The target is a pentapeptide repeat-containing protein from the FCB group of bacteria, possibly a single domain of it.

Target sequence: MANLEHVAILKRGPESWNEWRRENPDVVPDLRVARLRGAKLGNIDLSGALLSIAILHSADLSGANLRGADLSSANLEKVLLVGADLEGADLRGTKFTGGDLRRANLSGVDLRSGVLYNANLEGTDLSGADLGSTLVYDAPNLTIEQLCSAGSLWLTELNERRSLAEQHCPHLLERPAAAE

Starting minibinder sequence: DLREHMKEQFKELFKFLIQVAKEHGDEKNLKYWQKQLDDVENGKLPESQYEQYELIETAWDYIEKYR

The predicted pose of the binder on its target:
């Protein structure tokens, strides 16, 4: 569970948090199971943070650094992630329903069992992302080029986009070797 | 392994809440949180994401009651 001292620092706002990160570079932020609904976290440095099962519903994480963060099973419904950097993050089971991820960097993320229903993915970088068993339908502005940049579409729920994926990147629809 | 990771996180949360209940002599909530811990240790995780989030919200309401 979350370190309550870290939560208290976070509640002082992203500028105080980022200063604390610079002063404490060896500390891994522990925000697991934290209640952060509606938090204003624009441009915050949460790189490498432990955020599994955290409630971030409607939080503003625009421009945040989330590289390598553990967000597994987190609730990110209606989140603002415009321009955020999630490269290599663990997003397994993460719920982004109705989220705004425009121009976010999701390259190399593990999104298996995630939910992107009604998420705005315009300009989102999905290069190398594992979308296995991900619910991707009804995501506005998602292009076939973005989908085919992924590392895997094994069992991805694509609905109307499935035939285009079969035409343009059929190998991504095949069962991957274990860790792809 | 996502299921095992979730199991460990809920176990940690419930153990902390049991400690809070013991420290404040709160027998009703001690029984409640102990049942949640027992269920998770027996492999019974909250079945839906709604149940998971509701349980987390209840946990934080309880923590804040004694802060």
């Amino acid at each position: 569970m979350a370190n309550l001292e870290h939560v208290a620092i976070l509640k002082r706002g992203p500028e105080s948090w980022n200063e604390w990160r610079r002063e404490n570079p060896d500390v891994v932020p522990d925000l697991r199971v934290a209640r952060l609904r509606g938090a204003k976290l624009g441009n915050i440095d949460l790189s490498g943070a432990l955020l599994s099962i955290a409630i971030l519903h409607s939080a503003d994480l625009s421009g945040a650094n989330l590289r390598g963060a553990d967000l597994s099973s987190a609730n990110l419904e209606k989140v603002l992630l415009v321009g955020a950097d999630l490269e290599g993050a663990d997003l397994r089971g993460t719920k982004f329903t109705g989220g705004d991820l425009r121009r976010a960097n999701l390259s190399g993320v593990d999104l298996r069992s995630g939910v992107l229903y009604n998420a705005n993915l315009e300009g989102t970088d999905l290069s190398g992302a594992d979308l296995g068993s991900t619910l991707v339908y009804d995501a506005p502005n998602l292009t076939i080029e973005q989908l085919c940049s992924a590392g895997s579409l094994w069992l991805t729920e694509l609905n109307e986009r499935r035939s285009l994926a079969e035409q343009h990147c059929p190998h991504l629809l095949e069962r991957p070797a274990a860790a792809e | 392994d996502l299921r095992e990771h979730m199991k460990e996180q809920f176990k940690e949360l419930f153990k902390f809440l049991i400690q809070v209940a013991k420290e404040h002599g709160d027998e009703k909530n001690l029984k409640y949180w102990q049942k949640q811990l027992d269920d998770v240790e027996n492999g019974k995780l909250p079945e839906s994401q709604y149940e998971q989030y509701e349980l987390i919200e209840t946990a934080w309401d309880y923590i804040e009651k004694y802060r």

All structures and binding outcomes here are computed predictions, and none comes from a laboratory measurement.

The first variant is Leu13Arg, in helix 1 of the binder, where leucine only grazes the target's Met1 and Val33. The substitution is predicted to diminish binding sharply, and the complex can no longer be modelled with confidence. A long, charged side chain probably fits poorly beside these nonpolar residues. The starting design remains the template on which variants are built.

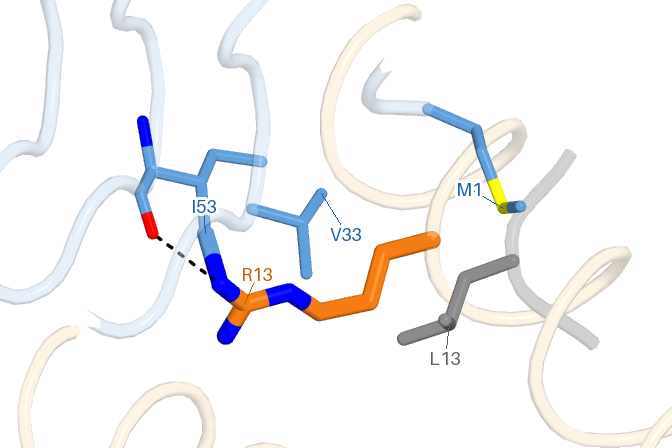
Leu13Arg near target Met1, Val33 and Ile53, with the old side chain in gray, the new one in orange and target residues in blue. Dashes in these pictures mark polar contacts in a single prediction; only those that persist from model to model count as bonds in the text.

The next variant combines Gln9Glu, Lys11Ser and Leu30Ala. Gln9, in helix 1, rests against the target's Arg32 and Ile53, while the other two have no lasting target contact. Together they are predicted to boost binding, and this becomes the template. Glu9 keeps the packing, extends it to target Val33, hydrogen-bonds to the Met1 backbone and forms a salt bridge with Arg32. Adding a complementary charge without changing size is a plausible cause, though the substitutions are not tested separately.

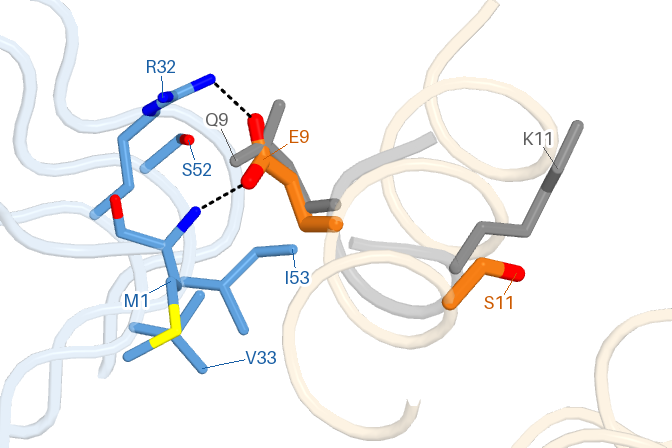
Gln9Glu and Lys11Ser, with target Met1, Arg32, Val33, Ser52 and Ile53.

Glu9Val, Phe16Met and Glu64Gln come together. Besides Glu9, they replace Phe16, which lies against target Met1 and Leu4, and Glu64 in helix 3, which pairs with target Lys11 and Arg35. A steep fall in binding is predicted. Val9 retains only target Ile53, Met16 retains only Met1, and Gln64 merely brushes Arg35. Removing two acids that face basic residues probably accounts for much of the loss.

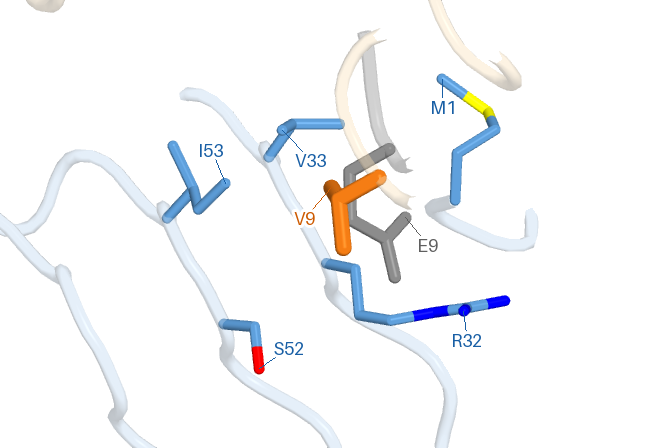
Glu9Val, with target Met1, Arg32, Val33, Ser52 and Ile53.

Glu9Tyr alone replaces the glutamate that links the target's Arg32 and Met1 backbone. It is predicted to diminish binding greatly. The ring packs against target Arg32, Ser52 and Ile53, but the salt bridge and hydrogen bond disappear, and binder Glu57 and Glu64 each lose a polar contact. Aromatic packing apparently cannot replace what the carboxylate supplies.

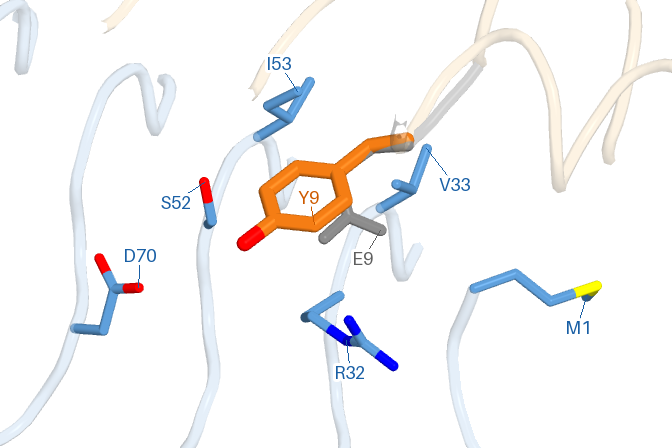
Glu9Tyr, with target Met1, Arg32, Val33, Ser52, Ile53 and Asp70.

Another variant carries Glu9Phe, Phe10Gln, Glu57Asp and Arg67Gly. In the template, Glu9 pairs with target Arg32, Phe10 touches Ile53, Glu57 bridges Arg35 and Arg37, and Arg67 leans on Leu4. The set is predicted to diminish binding severely, leaving no reliable model of the complex. An aromatic at position 9 could be enough, judging from tyrosine, and the shorter Asp57 may also struggle to reach both arginines.

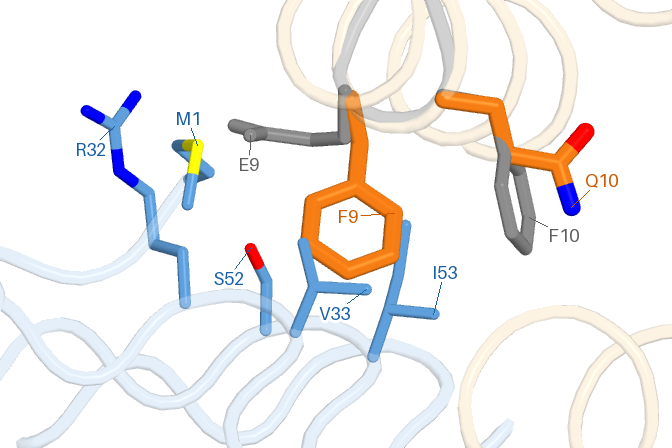
Glu9Phe and Phe10Gln overlaid on the template's pose, with target Met1, Arg32, Val33, Ser52 and Ile53.

Leu2Lys changes a residue at the start of helix 1 that packs against the target's Arg92. The prediction is diminished binding. Lysine still lies along Arg92 but brings its own positive charge close, so repulsion is the likely cost. Leucine can use the hydrocarbon stem of an arginine without that penalty.

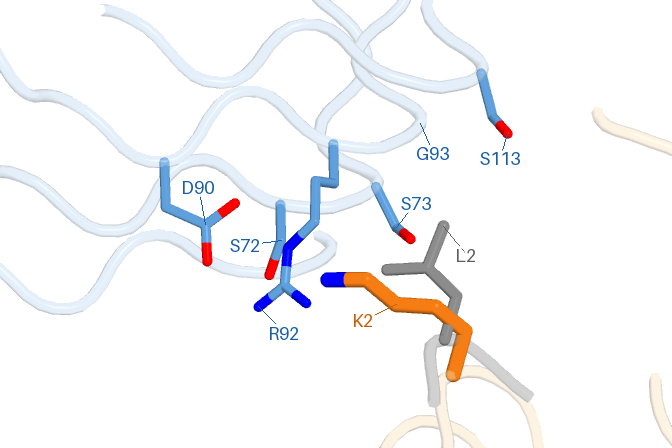
Leu2Lys, with target Ser72, Ser73, Asp90, Arg92, Gly93 and Ser113.

Ile56Ala, Glu57Trp and Ile63Val all fall in helix 3. Ile56 sits on target Val33 and Ile55, Glu57 engages Arg35 and Arg37, and Ile63 scarcely reaches Met1. This variant is predicted to diminish binding heavily, and its placement on the target is uncertain. It shrinks a hydrophobic contact and removes a doubly paired acid, either of which could be responsible.

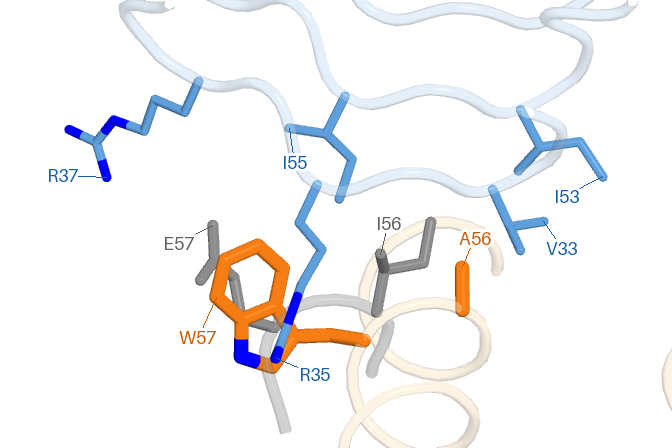
Glu57Trp and Ile56Ala, with target Val33, Arg35, Arg37, Ile53 and Ile55.

Next are Leu2Ala, Gln49Leu and Tyr53Phe. Leu2 touches target Arg92. In helix 3, Gln49 hydrogen-bonds to target Glu77 and packs against Lys95, while Tyr53 hydrogen-bonds to Arg37 and covers Ile55. The three are predicted to diminish binding. Ala2 loses contact, Leu49 keeps only the packing on Lys95, and Phe53 lies on Ile55 and Asn75. Lost hydrogen bonds and lost packing at position 2 may both contribute.

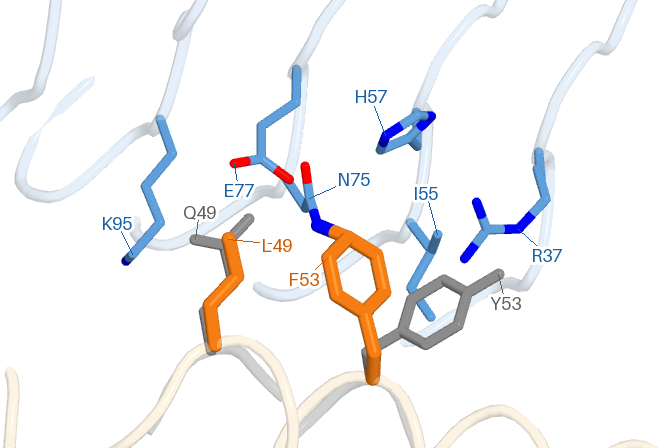
Tyr53Phe and Gln49Leu, with target Arg37, Ile55, His57, Asn75, Glu77 and Lys95.

Tyr53Trp changes just the binder tyrosine that contacts target Arg37 and Ile55. It is predicted to boost binding and joins the template. The indole gives up Arg37 but spreads across target Ile55, Ala74, Asn75 and Lys95, and hydrogen-bonds to the Ser73 backbone. Nearby, binder Gln49 gains hydrogen bonds to target Gly93 and Lys95, and binder Tyr50 gains one to Glu77. A broader ring that still carries a hydrogen-bond donor seems to suit this surface.

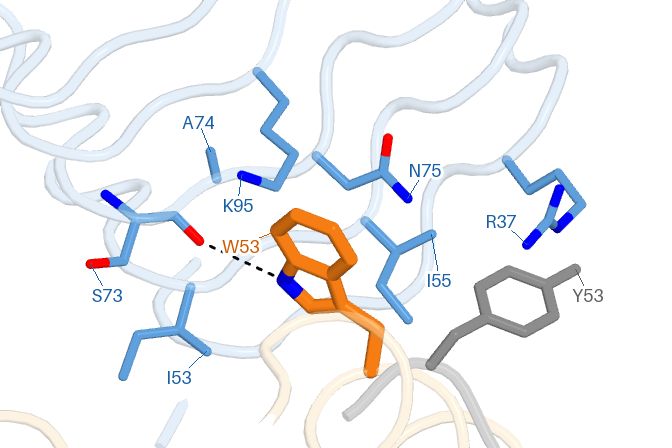
Tyr53Trp, with target Arg37, Ile53, Ile55, Ser73, Ala74, Asn75 and Lys95.

Leu13His, Lys44Arg, Tyr50Asp and Arg67Gln are made at once. Leu13 now packs against target Met1, Tyr50 contacts Glu77 and Lys95, Arg67 skims Leu4, and Lys44 has no steady partner. The combination is predicted to diminish binding substantially. His13 touches target Val33 instead of Met1, and binder Phe16 loses Leu4. Asp50 pairs with Lys95 but sits near the like-charged Glu77, while Arg44 and Gln67 make no stable contact. Histidine is a suspect, given the result with arginine at position 13, but it is not isolated.

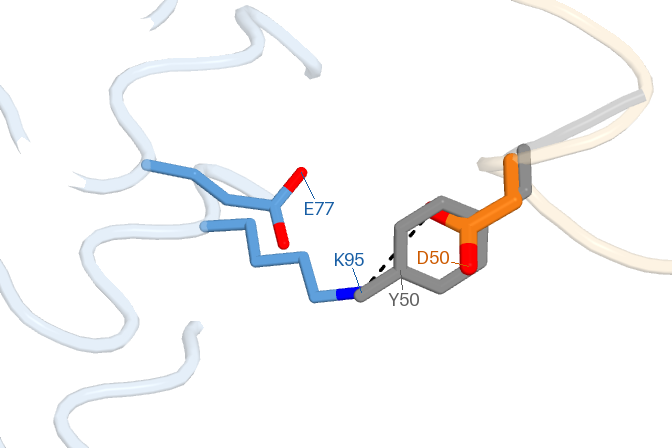
Tyr50Asp, with target Glu77 and Lys95.

Leu13Ile swaps the leucine against target Met1 for its isomer. Modelling predicts that this diminishes binding. Isoleucine still touches Met1, but binder Phe16 loses its contact with target Leu4. Branching closer to the backbone may disturb the local packing, which suggests that shape matters here as well as hydrophobicity.

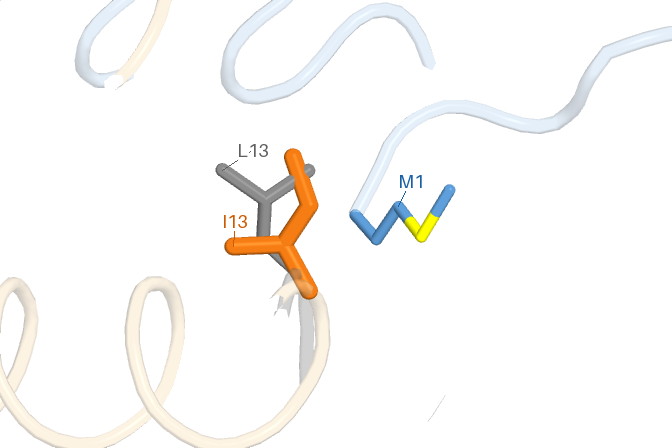
Leu13Ile, with target Met1.

The following variant has Leu13Met, Phe16Glu, Gln49Trp and Ile56Val. Leu13 and Phe16 share target Met1, with Phe16 also on Leu4. Gln49 bonds to target Gly93 and Lys95, and Ile56 covers Val33 and Ile55. Binding is predicted to diminish. Met13 and Val56 keep the same partners, Glu16 trades Leu4 for a bond to the Met1 backbone, and Trp49 replaces hydrogen bonds with packing on Ser73, Gly93, Thr94 and Lys95. Binder Glu9 also loses its Met1 bond and its packing on Arg32, so the new contacts may simply not repay the losses.

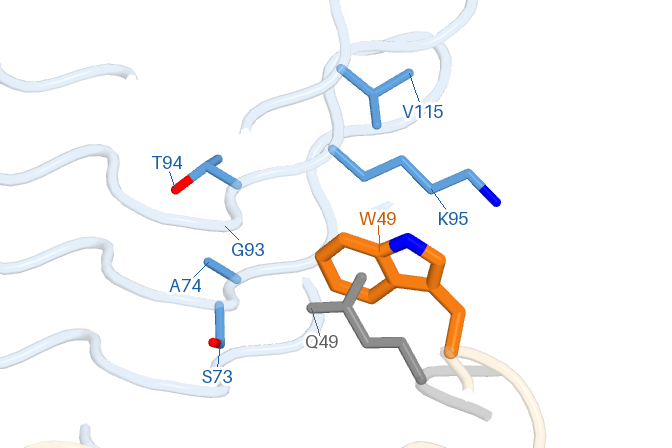
Gln49Trp, with target Ser73, Ala74, Gly93, Thr94, Lys95 and Val115.

Trp53Tyr, Glu57Tyr, Asp61Trp and Glu64Tyr run along helix 3. Trp53 covers the patch around target Ile55, all three acids pair with Arg35, and Glu57 also pairs with Arg37. They are predicted to diminish binding drastically, and no trustworthy pose emerges. Replacing the acidic stripe with bulky rings probably leaves the arginines without charge partners, on top of undoing the tryptophan's benefit.

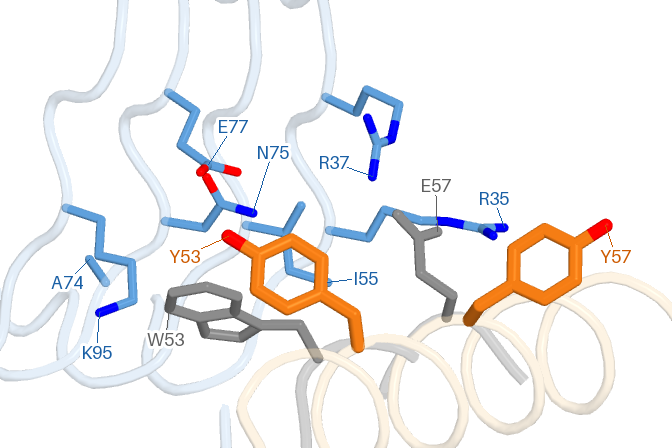
Trp53Tyr and Glu57Tyr overlaid on the template's pose, with target Arg35, Arg37, Ile55, Ala74, Asn75, Glu77 and Lys95.

Glu9Tyr, Glu12Val, Trp53Phe and Glu64Thr involve both contacting helices. Glu9 and Glu12 bond to the target's Met1 backbone, Glu9 and Glu64 pair with Arg32 and Arg35 respectively, and Trp53 bonds to the Ser73 backbone. The variant is predicted to diminish binding markedly, with no dependable placement on the target. Glu9Tyr is already costly alone, and the other substitutions plausibly compound it by removing more polar anchors.

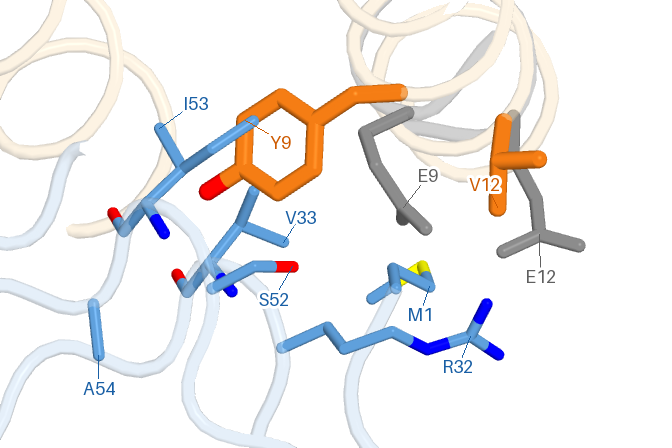
Glu9Tyr and Glu12Val overlaid on the template's pose, with target Met1, Arg32, Val33, Ser52, Ile53 and Ala54.

Asp1Ser, His5Asn, Lys7Ala and Tyr50Asp form the next variant. Asp1 and Lys7 have no regular target contact, His5 hydrogen-bonds to target Ser52, and Tyr50 bonds to Glu77 and packs against Lys95. These are predicted to boost binding, and all four enter the template. Asn5 only lightly touches target Ser52, Ile53 and Ser72, and Ser1 and Ala7 still lack partners. Asp50 again pairs with Lys95 close to Glu77, while binder Gln49 lets go of Lys95. The contacts do not clearly explain the gain. Since Asp50 appears in both a better and a worse variant, its own effect is unresolved.

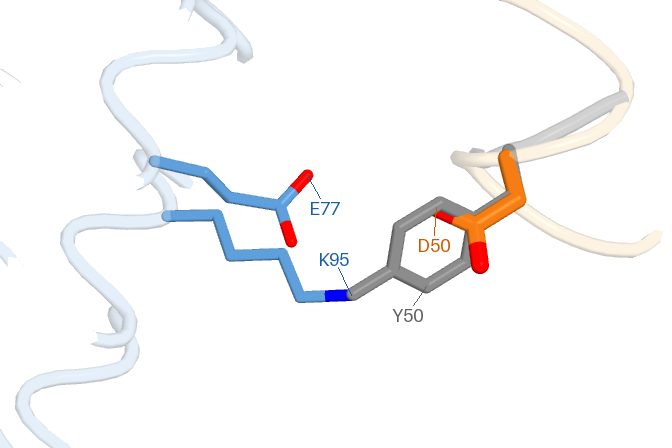
Tyr50Asp, with target Glu77 and Lys95.

Phe16Tyr adds a hydroxyl to the ring lying on target Met1 and Leu4. Predicted binding is essentially unchanged, and the template keeps phenylalanine. Tyrosine touches the same residues, so the ring probably does the work.

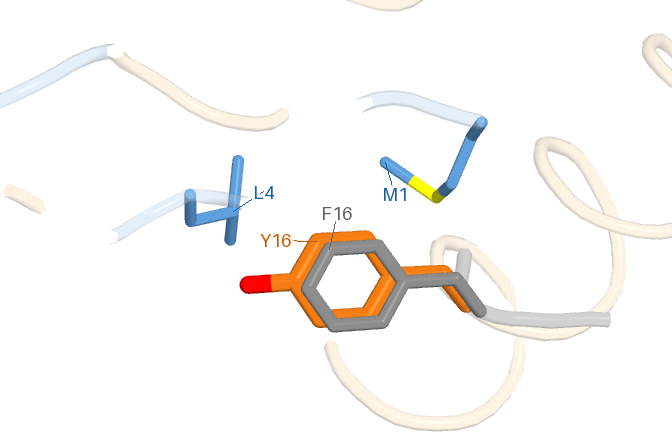
Phe16Tyr, with target Met1 and Leu4.

Glu23Asp shortens an acid in helix 1 that has no steady target contact. It is predicted to leave binding about level and is not adopted. Aspartate finds no partner either, as expected for a conservative change away from the interface.

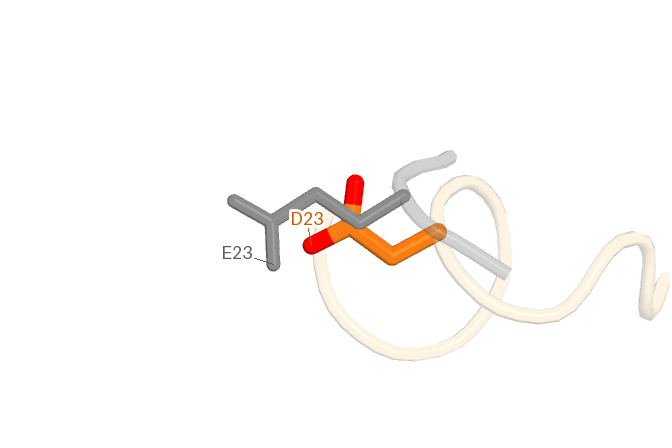
Glu23Asp, with no target residue near enough to be drawn.

The best design is therefore the template carrying Asp1Ser, His5Asn, Lys7Ala, Gln9Glu, Lys11Ser, Leu30Ala, Tyr50Asp and Tyr53Trp. It is predicted to bind far better than the starting design, with a confidently modelled interface.

Final sequence: SLRENMAEEFSELFKFLIQVAKEHGDEKNAKYWQKQLDDVENGKLPESQDEQWELIETAWDYIEKYR

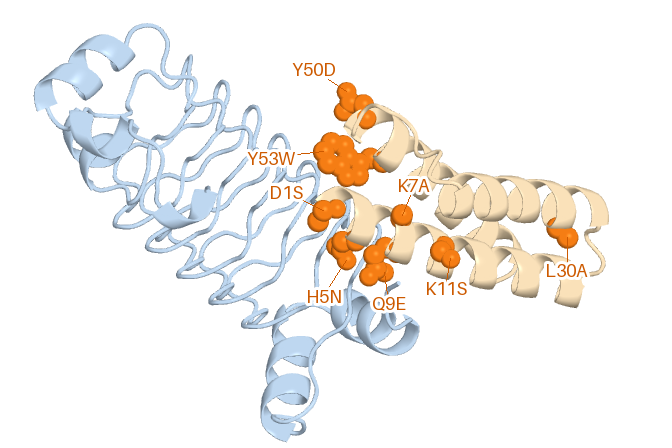
The whole final complex, with the target in pale blue, the binder in pale orange and side chains that differ from the start as orange spheres.

For this target, the predictions favor acids facing its arginines, with well-fitted nonpolar side chains alongside. On binder helix 1, they favor glutamate at 9 for target Arg32 and the Met1 backbone, leucine at 2 against Arg92, and leucine at 13 against Met1. Either phenylalanine or tyrosine serves at 16, over Met1 and Leu4.

On helix 3, they favor tryptophan at 53, spanning target Ile55 to Lys95 and bonding to the Ser73 backbone. Acids at 57, 61 and 64 meet Arg35, and Glu57 also reaches Arg37, although these positions change only in combinations. Binder Ile56 covers target Val33 and Ile55. Binder Trp60, which is never varied, packs against target Leu4, Ala34 and Arg35 and bonds to the Val33 backbone.

The predictions argue against a positive charge at binder position 2 or 13, isoleucine at 13, and trading the arginine-facing acids for aromatic or other uncharged side chains.